# Mutating a minibinder against a putative pentatricopeptide

The target is a putative pentatricopeptide from Pentapetalae.

Target sequence: MCKEANFSGVETIFSEMSETGFIPDKYVYTSWIAGLCRQGNLVEAFRLKNKMVKEGISPDLFTYSSLIFGLASKGLMVEAQQVFDDMLKRGITPDRHVFGILIRGYYDEGNDVAILGLHDEMRKRGLVITGGKGDGEH

Starting binder sequence: SNRMERIVRGLSPSEREQLLVAVAAFVGSVLRLGDVEKFKEFKELYEKAKNASGEEFVKLMAELILKLFDFFREENRKRNQ

Backbone model:
């Protein structure tokens, strides 16, 4: 059995909130997920992400960025990459911030190949601010 | 109420942290819905509860949760009207 009192008590509270007829909107979900990611509570963060999807609320760049940040902060770079790939499959365009999170995580691992690959992807997307030559390729 | 206090009292420290994150998200939604006065009231209560311990935390958090229930029940009624 999991931590029944912990999970059950919090779940009970918000199950009762749902009985008032309130259903969390995108803002509540994204804020809640981001907070859990900052605390390192990734299990619950992903549970909520799955719940928001099942309720027909599409995760956005902020939600994906929060999840990737939480994973990378724990050194879970395989998982962070999988979330990044999923965001791409869903048509959500990464920004410099998301790439920065991944590059920092790979840097901490010493994974230079992944860093170079991410930098190349940034260049292809026009997200690299480098001297002369790079900008001329647009 | 005594029931909400019992639920909150039964939470471990880890569960308390999860609850604080969730409640903060719902309090933030009050401001997004445009009720600045209720947001200020709920935010103040949240900060007091966050800095409290023992039975003070239990009472303050239970009060805030019940106030949030009342607020969102009314918001849902307006949406369904």
């Amino acid at each position: 059995m999991c931590k029944e009192a912990n999970f059950s008590g919090v779940e009970t509270i918000f199950s009762e909130m749902s009985e008032t007829g309130f259903i969390p909107d995108k803002y509540v979900y994204t804020s809640w997920i981001a907070g859990l990611c900052r605390q390192g509570n990734l299990v619950e963060a992903f549970r909520l992400k799955n719940k928001m999807v099942k309720e027909g609320i599409s995760p956005d760049l902020f939600t994906y960025s929060s999840l990737i940040f939480g994973l990378a902060s724990k050194g879970l770079m395989v998982e962070a990459q999988q979330v990044f790939d999923d965001m791409l499959k869903r048509g959500i365009t990464p920004d410099r911030h998301v790439f920065g999170i991944l590059i920092r995580g790979y840097y901490d691992e010493g994974n230079d190949v992944a860093i170079l690959g991410l930098h190349d992807e940034m260049r292809k997307r026009g997200l690299v601010i480098t001297g002369g030559k790079g900008d001329g390729e647009h | 109420s005594n029931r909400m206090e019992r639920i909150v009292r039964g939470l471990s420290p880890s569960e308390r942290e999860q609850l604080l994150v969730a409640v903060a998200a719902f309090v933030g939604s009050v401001l997004r819905l445009g009720d600045v006065e209720k947001f200020k009231e709920f935010k103040e209560l949240y900060e007091k509860a966050k800095n409290a311990s023992g039975e003070e935390f239990v009472k303050l958090m239970a009060e805030l949760i019940l106030k949030l229930f009342d607020f969102f029940r009314e918001e849902n009624r307006k949406r369904n009207q």

All structures and outcomes here are model predictions, and none has been tested in an experiment.

## Ala22Leu

After Ala22Leu, the binder was predicted to bind tighter. Ala22, in the binder's second helix, had rested against the target's Phe14 and Trp32, and leucine kept both partners. Its larger hydrophobic side chain probably filled the space beside these aromatic rings better than a methyl group could. Elsewhere, binder Gln18 gained contact with target Leu36, while binder Ala25 lost target Ser31 and Trp32. This mutant became the running best.

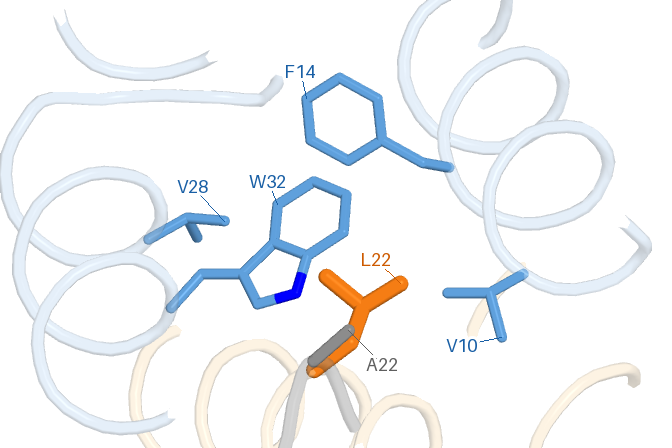
Ala22Leu near the target's Phe14 and Trp32, with the old side chain in gray, the new one in orange and target residues in blue. Each close-up shows one of several predicted models, with close polar atoms joined by dashes; the description keeps to bonds found in a majority of the models.

## Phe26Ile

Phe26Ile yielded a binder predicted to grip the target more firmly than the running best. One turn further along the second helix, Phe26 had touched the target's Met17 and Val28; isoleucine met Met17 and Phe22 instead. Binder Leu68 also replaced binder Phe72 against target Met17. A compact, branched side chain may have suited this greasy patch better than a wide ring. The mutation was carried forward with Leu22.

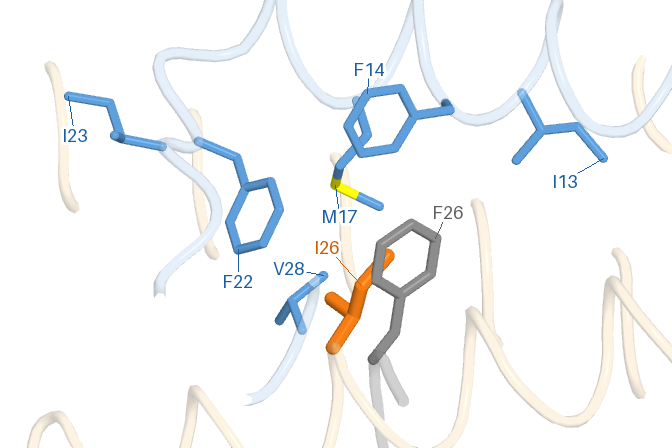
Phe26Ile with the target's Met17, Phe22 and Val28.

## Leu11Met

Leu11Met was predicted to be neutral for binding, relative to the running best. Leu11, in the loop after the binder's first helix, lay against target Gly9. Methionine kept that contact and reached target Val10, and binder Glu15 gained a hydrogen bond to the Gly9 backbone. The additions brought no evident benefit, so leucine stayed.

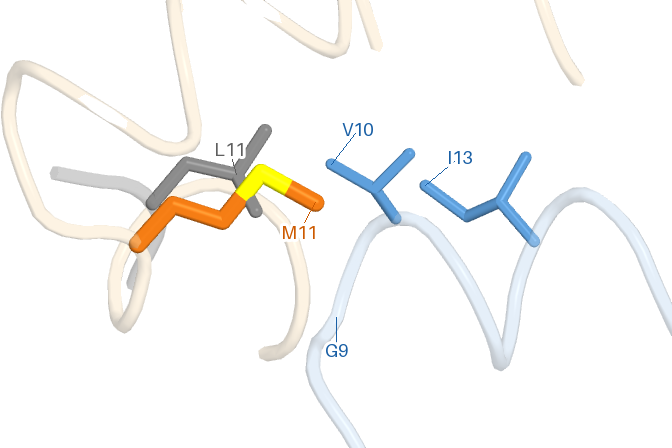
Leu11Met beside the target's Gly9 and Val10.

## Glu17Gln

Relative to the running best, Glu17Gln made the modelled interaction neither stronger nor weaker. Glu17, early in the binder's second helix, leaned on target Gln39, which the uncharged glutamine only grazed. Neither the negative charge nor a snug contact seemed important here, and the mutation was not kept.

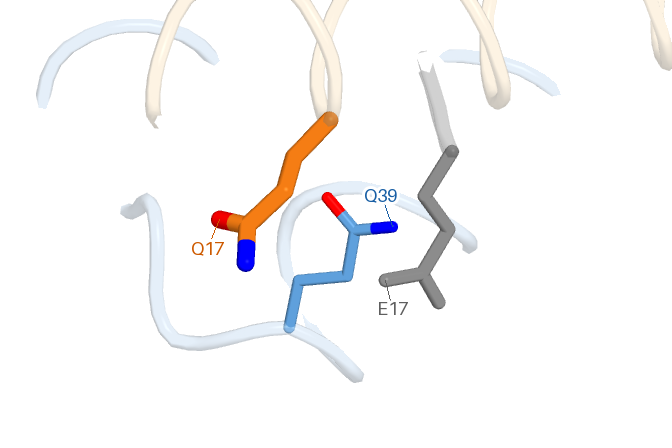
Glu17Gln next to the target's Gln39.

## Asn76His

Predicted affinity after Asn76His was unchanged. Asn76, in the binder's fourth helix, sat against Gly21 in a target loop, and histidine did the same. Glycine offers no side chain to pack around, which may be why a larger polar residue gained nothing. Asparagine remained.

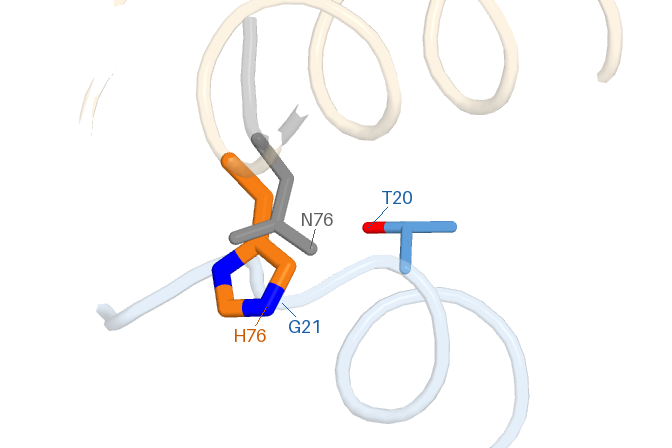
Asn76His near the target's Thr20 and Gly21.

## Glu17Asp, Ile26Arg, Leu68Gln and Phe69Asn

After Glu17Asp, Ile26Arg, Leu68Gln and Phe69Asn together, the binder was predicted to bind far more loosely. In the fourth helix, Phe69 had covered the target's Glu16, Met17 and Thr20, but asparagine held only Thr20, and Gln68 lost leucine's contact with target Met17. Arg26 still lay against target Met17 and Phe22, now bringing a charge to them. Asp17 let go of target Gln39, while binder Glu15 gained a hydrogen bond to the target's Gly9 backbone.

Replacing the hydrophobic cover of target Met17 with polar groups was the probable cause, though no single mutation could be blamed. The set was discarded.

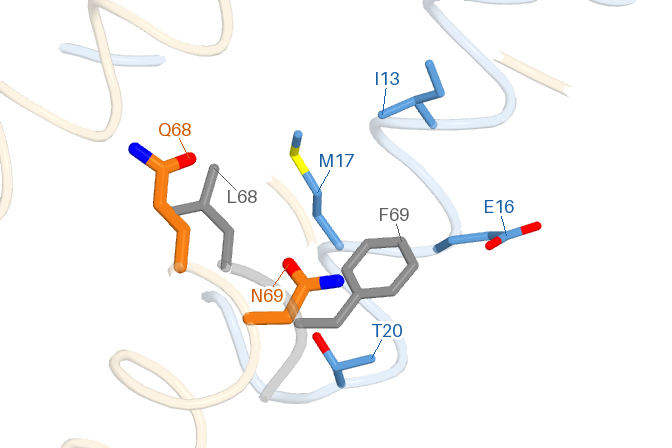
Phe69Asn and Leu68Gln with the target's Glu16, Met17 and Thr20.

## Arg3Lys, Leu22Asp, Ile65Leu and Phe72Gln

Arg3Lys, Leu22Asp, Ile65Leu and Phe72Gln yielded a binder expected to grip the target much less firmly than the running best. The mutant could not be placed on the target reliably, so its contacts were unknown. Beforehand, Arg3 in the first helix had formed a salt bridge with target Glu16, and Leu22 had packed against target Phe14 and Trp32. In the fourth helix, Ile65 had touched target Ile13, and Phe72 had touched target Phe22.

Aspartate was a natural suspect, since burying a charge against aromatic rings is costly, but the polar Gln72 or the milder swaps could have contributed. None was kept.

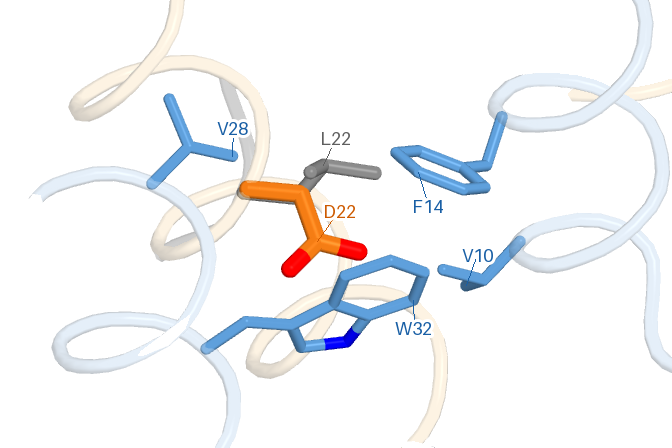
Leu22Asp, laid onto the earlier design's pose, near the target's Phe14 and Trp32.

## Glu17Ala

Glu17Ala was predicted to be neither beneficial nor detrimental to binding, relative to the running best. Glutamate's packing against target Gln39 gave way to a backbone hydrogen bond with the same residue. Such a bond needs no long side chain, which fitted the idea that this position asked little of one. The running best stood.

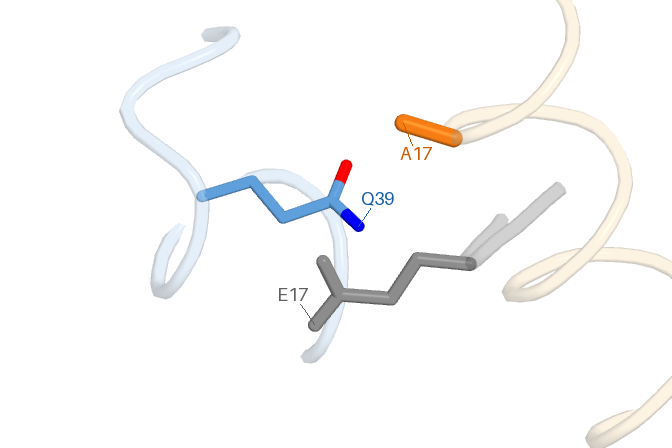
Glu17Ala beside the target's Gln39.

## Leu22Ile, Arg32Lys, Ile65Val and Phe69Leu

Relative to the running best, Leu22Ile, Arg32Lys, Ile65Val and Phe69Leu made the predicted interaction weaker. Arg32, in the second helix, had formed a salt bridge with target Asp25 and packed against target Tyr27; lysine kept only the bridge. Ile22 retained target Phe14 and Trp32 and added Ser31. Val65 still touched target Ile13, and Leu69 still touched target Glu16, Met17 and Thr20. Binder Ile26, Phe72 and Asn76 even gained target Val28, Met17 and Thr20, respectively.

Losing Tyr27, or a poorer fit from the smaller residues at 65 and 69, may have outweighed those gains. The causes could not be separated, and the set was dropped.

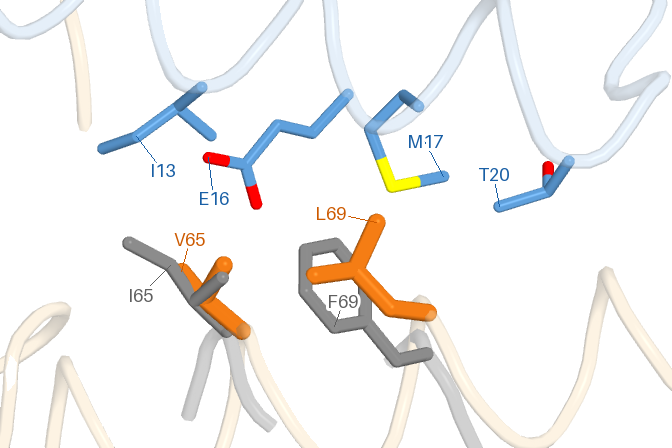
Phe69Leu and Ile65Val with the target's Ile13, Glu16, Met17 and Thr20.

## Glu17Val

Modelled affinity after Glu17Val stayed where it was. Valine packed against target Gln39, as glutamate had. With charged, polar, tiny and branched residues all faring alike, binder position 17 appeared indifferent to side-chain chemistry. Glutamate was left in place.

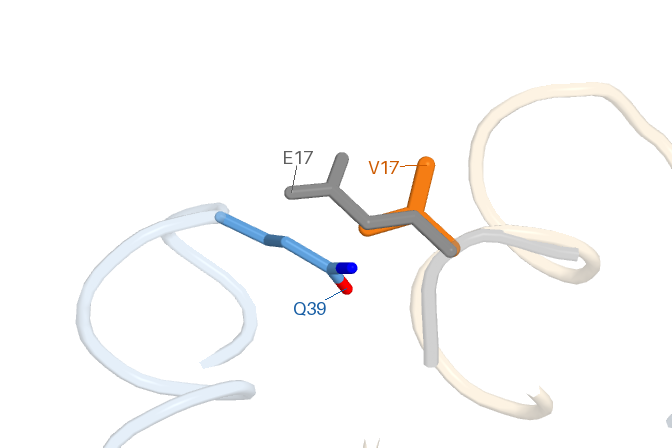
Glu17Val next to the target's Gln39.

## Ile26Ala

After Ile26Ala, the binder was expected to bind more loosely. Isoleucine had spanned the target's Met17 and Phe22, whereas alanine reached only Met17. Binder Phe72 took over from Leu68 against target Met17, and binder Glu17 gained a backbone hydrogen bond to target Gln39. Since isoleucine had beaten both phenylalanine and alanine, the site seemed to prefer a medium-sized hydrophobic residue. Ile26 stayed.

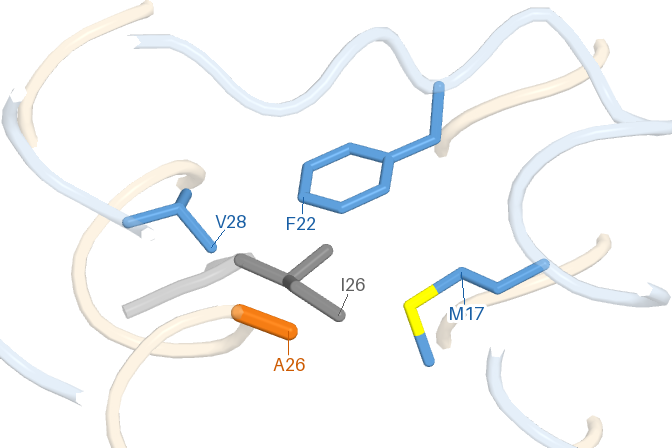
Ile26Ala with the target's Met17, Phe22 and Val28.

## Arg32Ala

Arg32Ala yielded a binder predicted to hold the target less firmly than the running best. Alanine made no lasting contact with the target, giving up both the salt bridge to Asp25 and the packing against Tyr27. Binder Gln18 also slipped off target Leu36. The position probably needed a side chain long enough to reach the target, though this mutant could not distinguish the value of charge from that of packing. It was not kept.

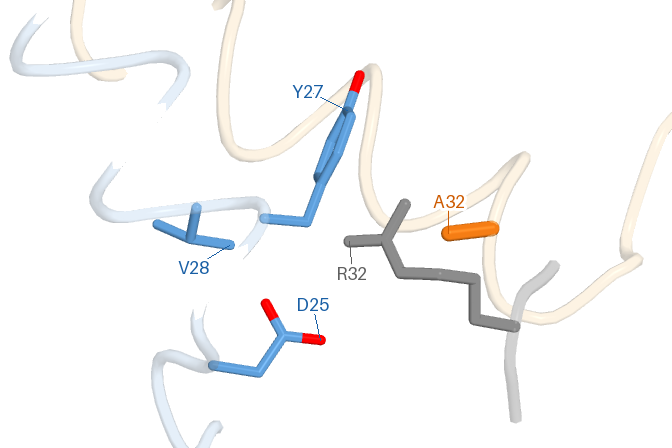
Arg32Ala near the target's Asp25 and Tyr27.

## Ile7Leu, Glu15Gln, Phe72Met and Arg79Tyr

The combination of Ile7Leu, Glu15Gln, Phe72Met and Arg79Tyr was predicted to be detrimental to binding, relative to the running best. In the first helix, Leu7 kept isoleucine's contact with target Ile13 but traded Gly9 for Thr12. Glu15, in the second helix, had packed against target Val10, while glutamine merely brushed Ser8, Gly9 and Val10. In the fourth helix, Met72 kept target Phe22 and added Met17, and Tyr79 lost arginine's faint contact with target Gly21.

Binder Ile26 also lost target Phe22, and binder Leu68 lost target Met17. Disturbed packing around that pair may have been the cost, but it could not be traced to one mutation. The running best was retained.

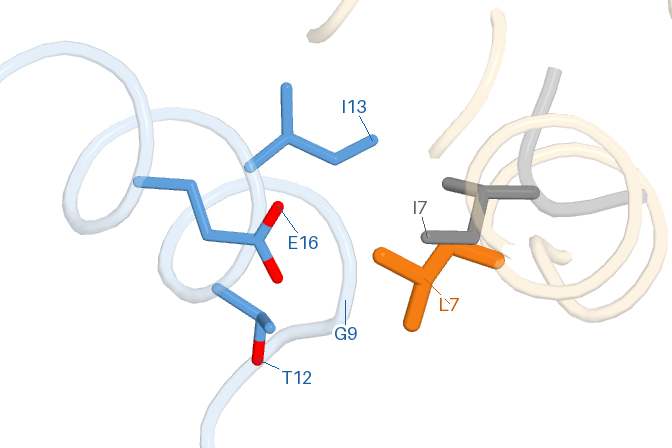
Ile7Leu with the target's Gly9, Thr12 and Ile13.

## Arg73His

Relative to the running best, Arg73His left the predicted interaction about as strong as before. Arg73, in the fourth helix, had rested on target Thr20, which the shorter histidine hardly reached. That contact apparently contributed little, and arginine stayed.

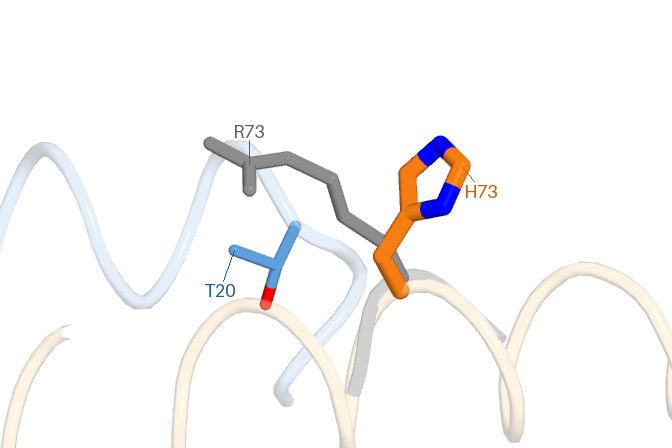
Arg73His beside the target's Thr20.

## Leu68Glu

Expected affinity after Leu68Glu was reduced. Glutamate touched target Met17 just as leucine had, so the difference presumably lay in chemistry. A carboxylate beside methionine's nonpolar side chain gives up some of its water without finding a charged partner. This agreed with the poor showing of the earlier set containing Gln68, and leucine was retained.

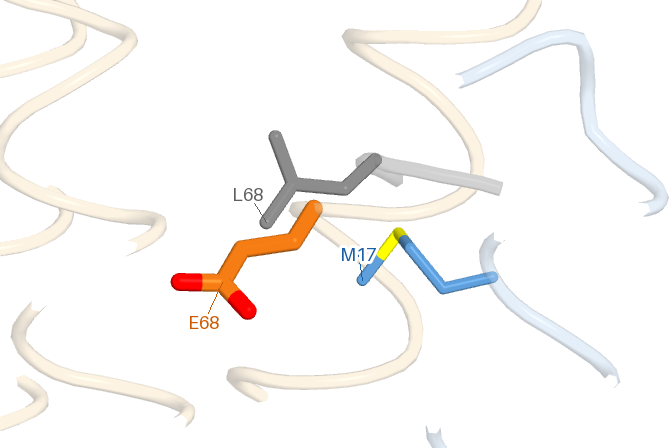
Leu68Glu against the target's Met17.

## Phe72Val

After Phe72Val, the binder was predicted to bind less tightly. Valine still touched target Phe22, and binder Asn76 gained a hydrogen bond to the target's Gly21 backbone. The small side chain probably could not replace the broad contact of one aromatic ring with another, a reading consistent with the earlier sets containing Gln72 and Met72. Phe72 stayed.

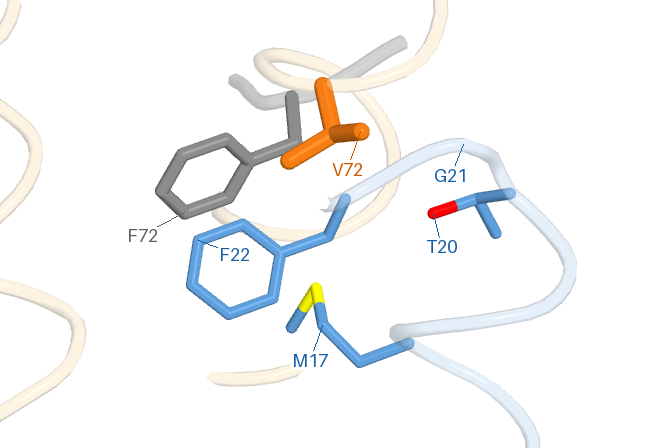
Phe72Val with the target's Met17, Gly21 and Phe22.

## Glu15Asp, Glu17Asp, Val21Ala and Arg32Met

Glu15Asp, Glu17Asp, Val21Ala and Arg32Met yielded a binder predicted to grip the target more firmly than the running best. All four lay in the second helix. Val21 had only skimmed the target's Ser31, Trp32, Gly35 and Arg38, whereas alanine settled against Gly35 and Leu36. Met32 kept target Tyr27 without the salt bridge to Asp25. Asp15 loosened glutamate's contact with target Val10, just brushing it and Ser8, and Asp17 exchanged packing on target Gln39 for a backbone hydrogen bond. Binder Ala25 regained target Ser31 and Trp32, and binder Ser29 reached target Tyr27.

The smaller Ala21 may have let the helix sit closer, although no mutation could be credited alone. The salt bridge seemed dispensable in this setting: Met32 kept Tyr27, which Lys32 and Ala32 had both lost. All four mutations were carried forward.

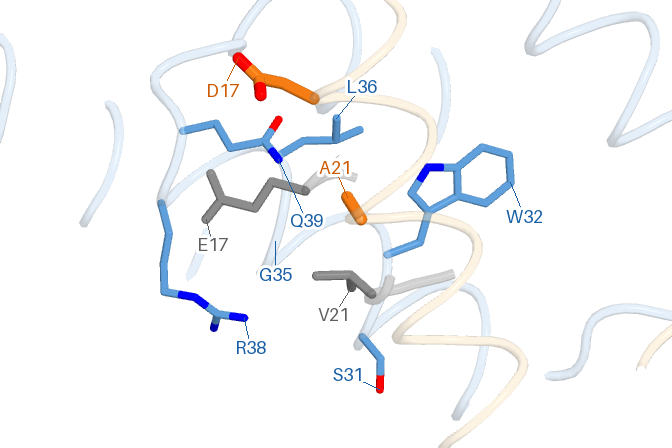
Val21Ala and Glu17Asp with the target's Trp32, Gly35, Leu36 and Gln39.

## The best design overall

That mutant was the best of the run, combining Glu15Asp, Glu17Asp, Val21Ala, Ala22Leu, Phe26Ile and Arg32Met. It was predicted to bind far better than the starting design, and its interface was modelled with confidence.

Final binder sequence: SNRMERIVRGLSPSDRDQLLALVAAIVGSVLMLGDVEKFKEFKELYEKAKNASGEEFVKLMAELILKLFDFFREENRKRNQ

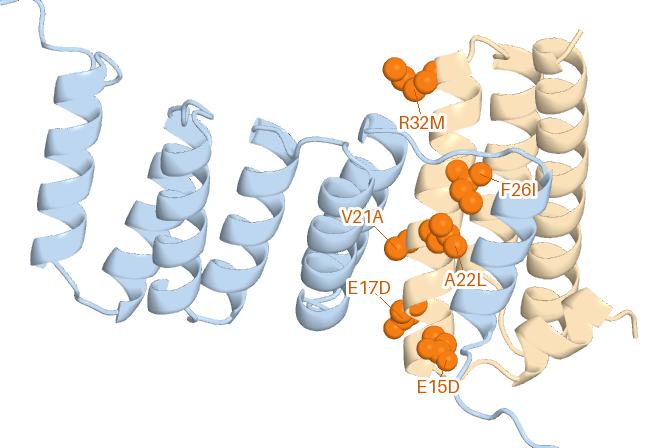
The whole final complex, with the target in pale blue, the binder in pale orange and side chains that differ from the start as orange spheres.

## What this target wants from a binder

The predictions favored well-fitted hydrophobic packing from the binder's second and fourth helices. The clearest preferences were leucine at binder position 22, against target Phe14 and Trp32, and a cluster around target Met17 and Phe22: medium-sized isoleucine at 26, nonpolar leucine at 68 and a large aromatic ring at 72. Binder Phe69 completed that cluster, and binder Ile7 and Ile65 covered target Ile13, though these three were changed only in groups.

Binder position 32 appeared to need a long side chain that could lie against target Tyr27, with charge optional. A small residue at 21 seemed to suit target Gly35 and Leu36, again on evidence from a group. Binder position 17 was tolerant, and the single swaps at 11, 73 and 76 made little difference.

The predictions argued against charged or polar residues on the hydrophobic patches, and against trimming positions 26 or 32 to alanine or 72 to valine. Extra contacts around the edges did not appear to make up for a poorer fit in the middle.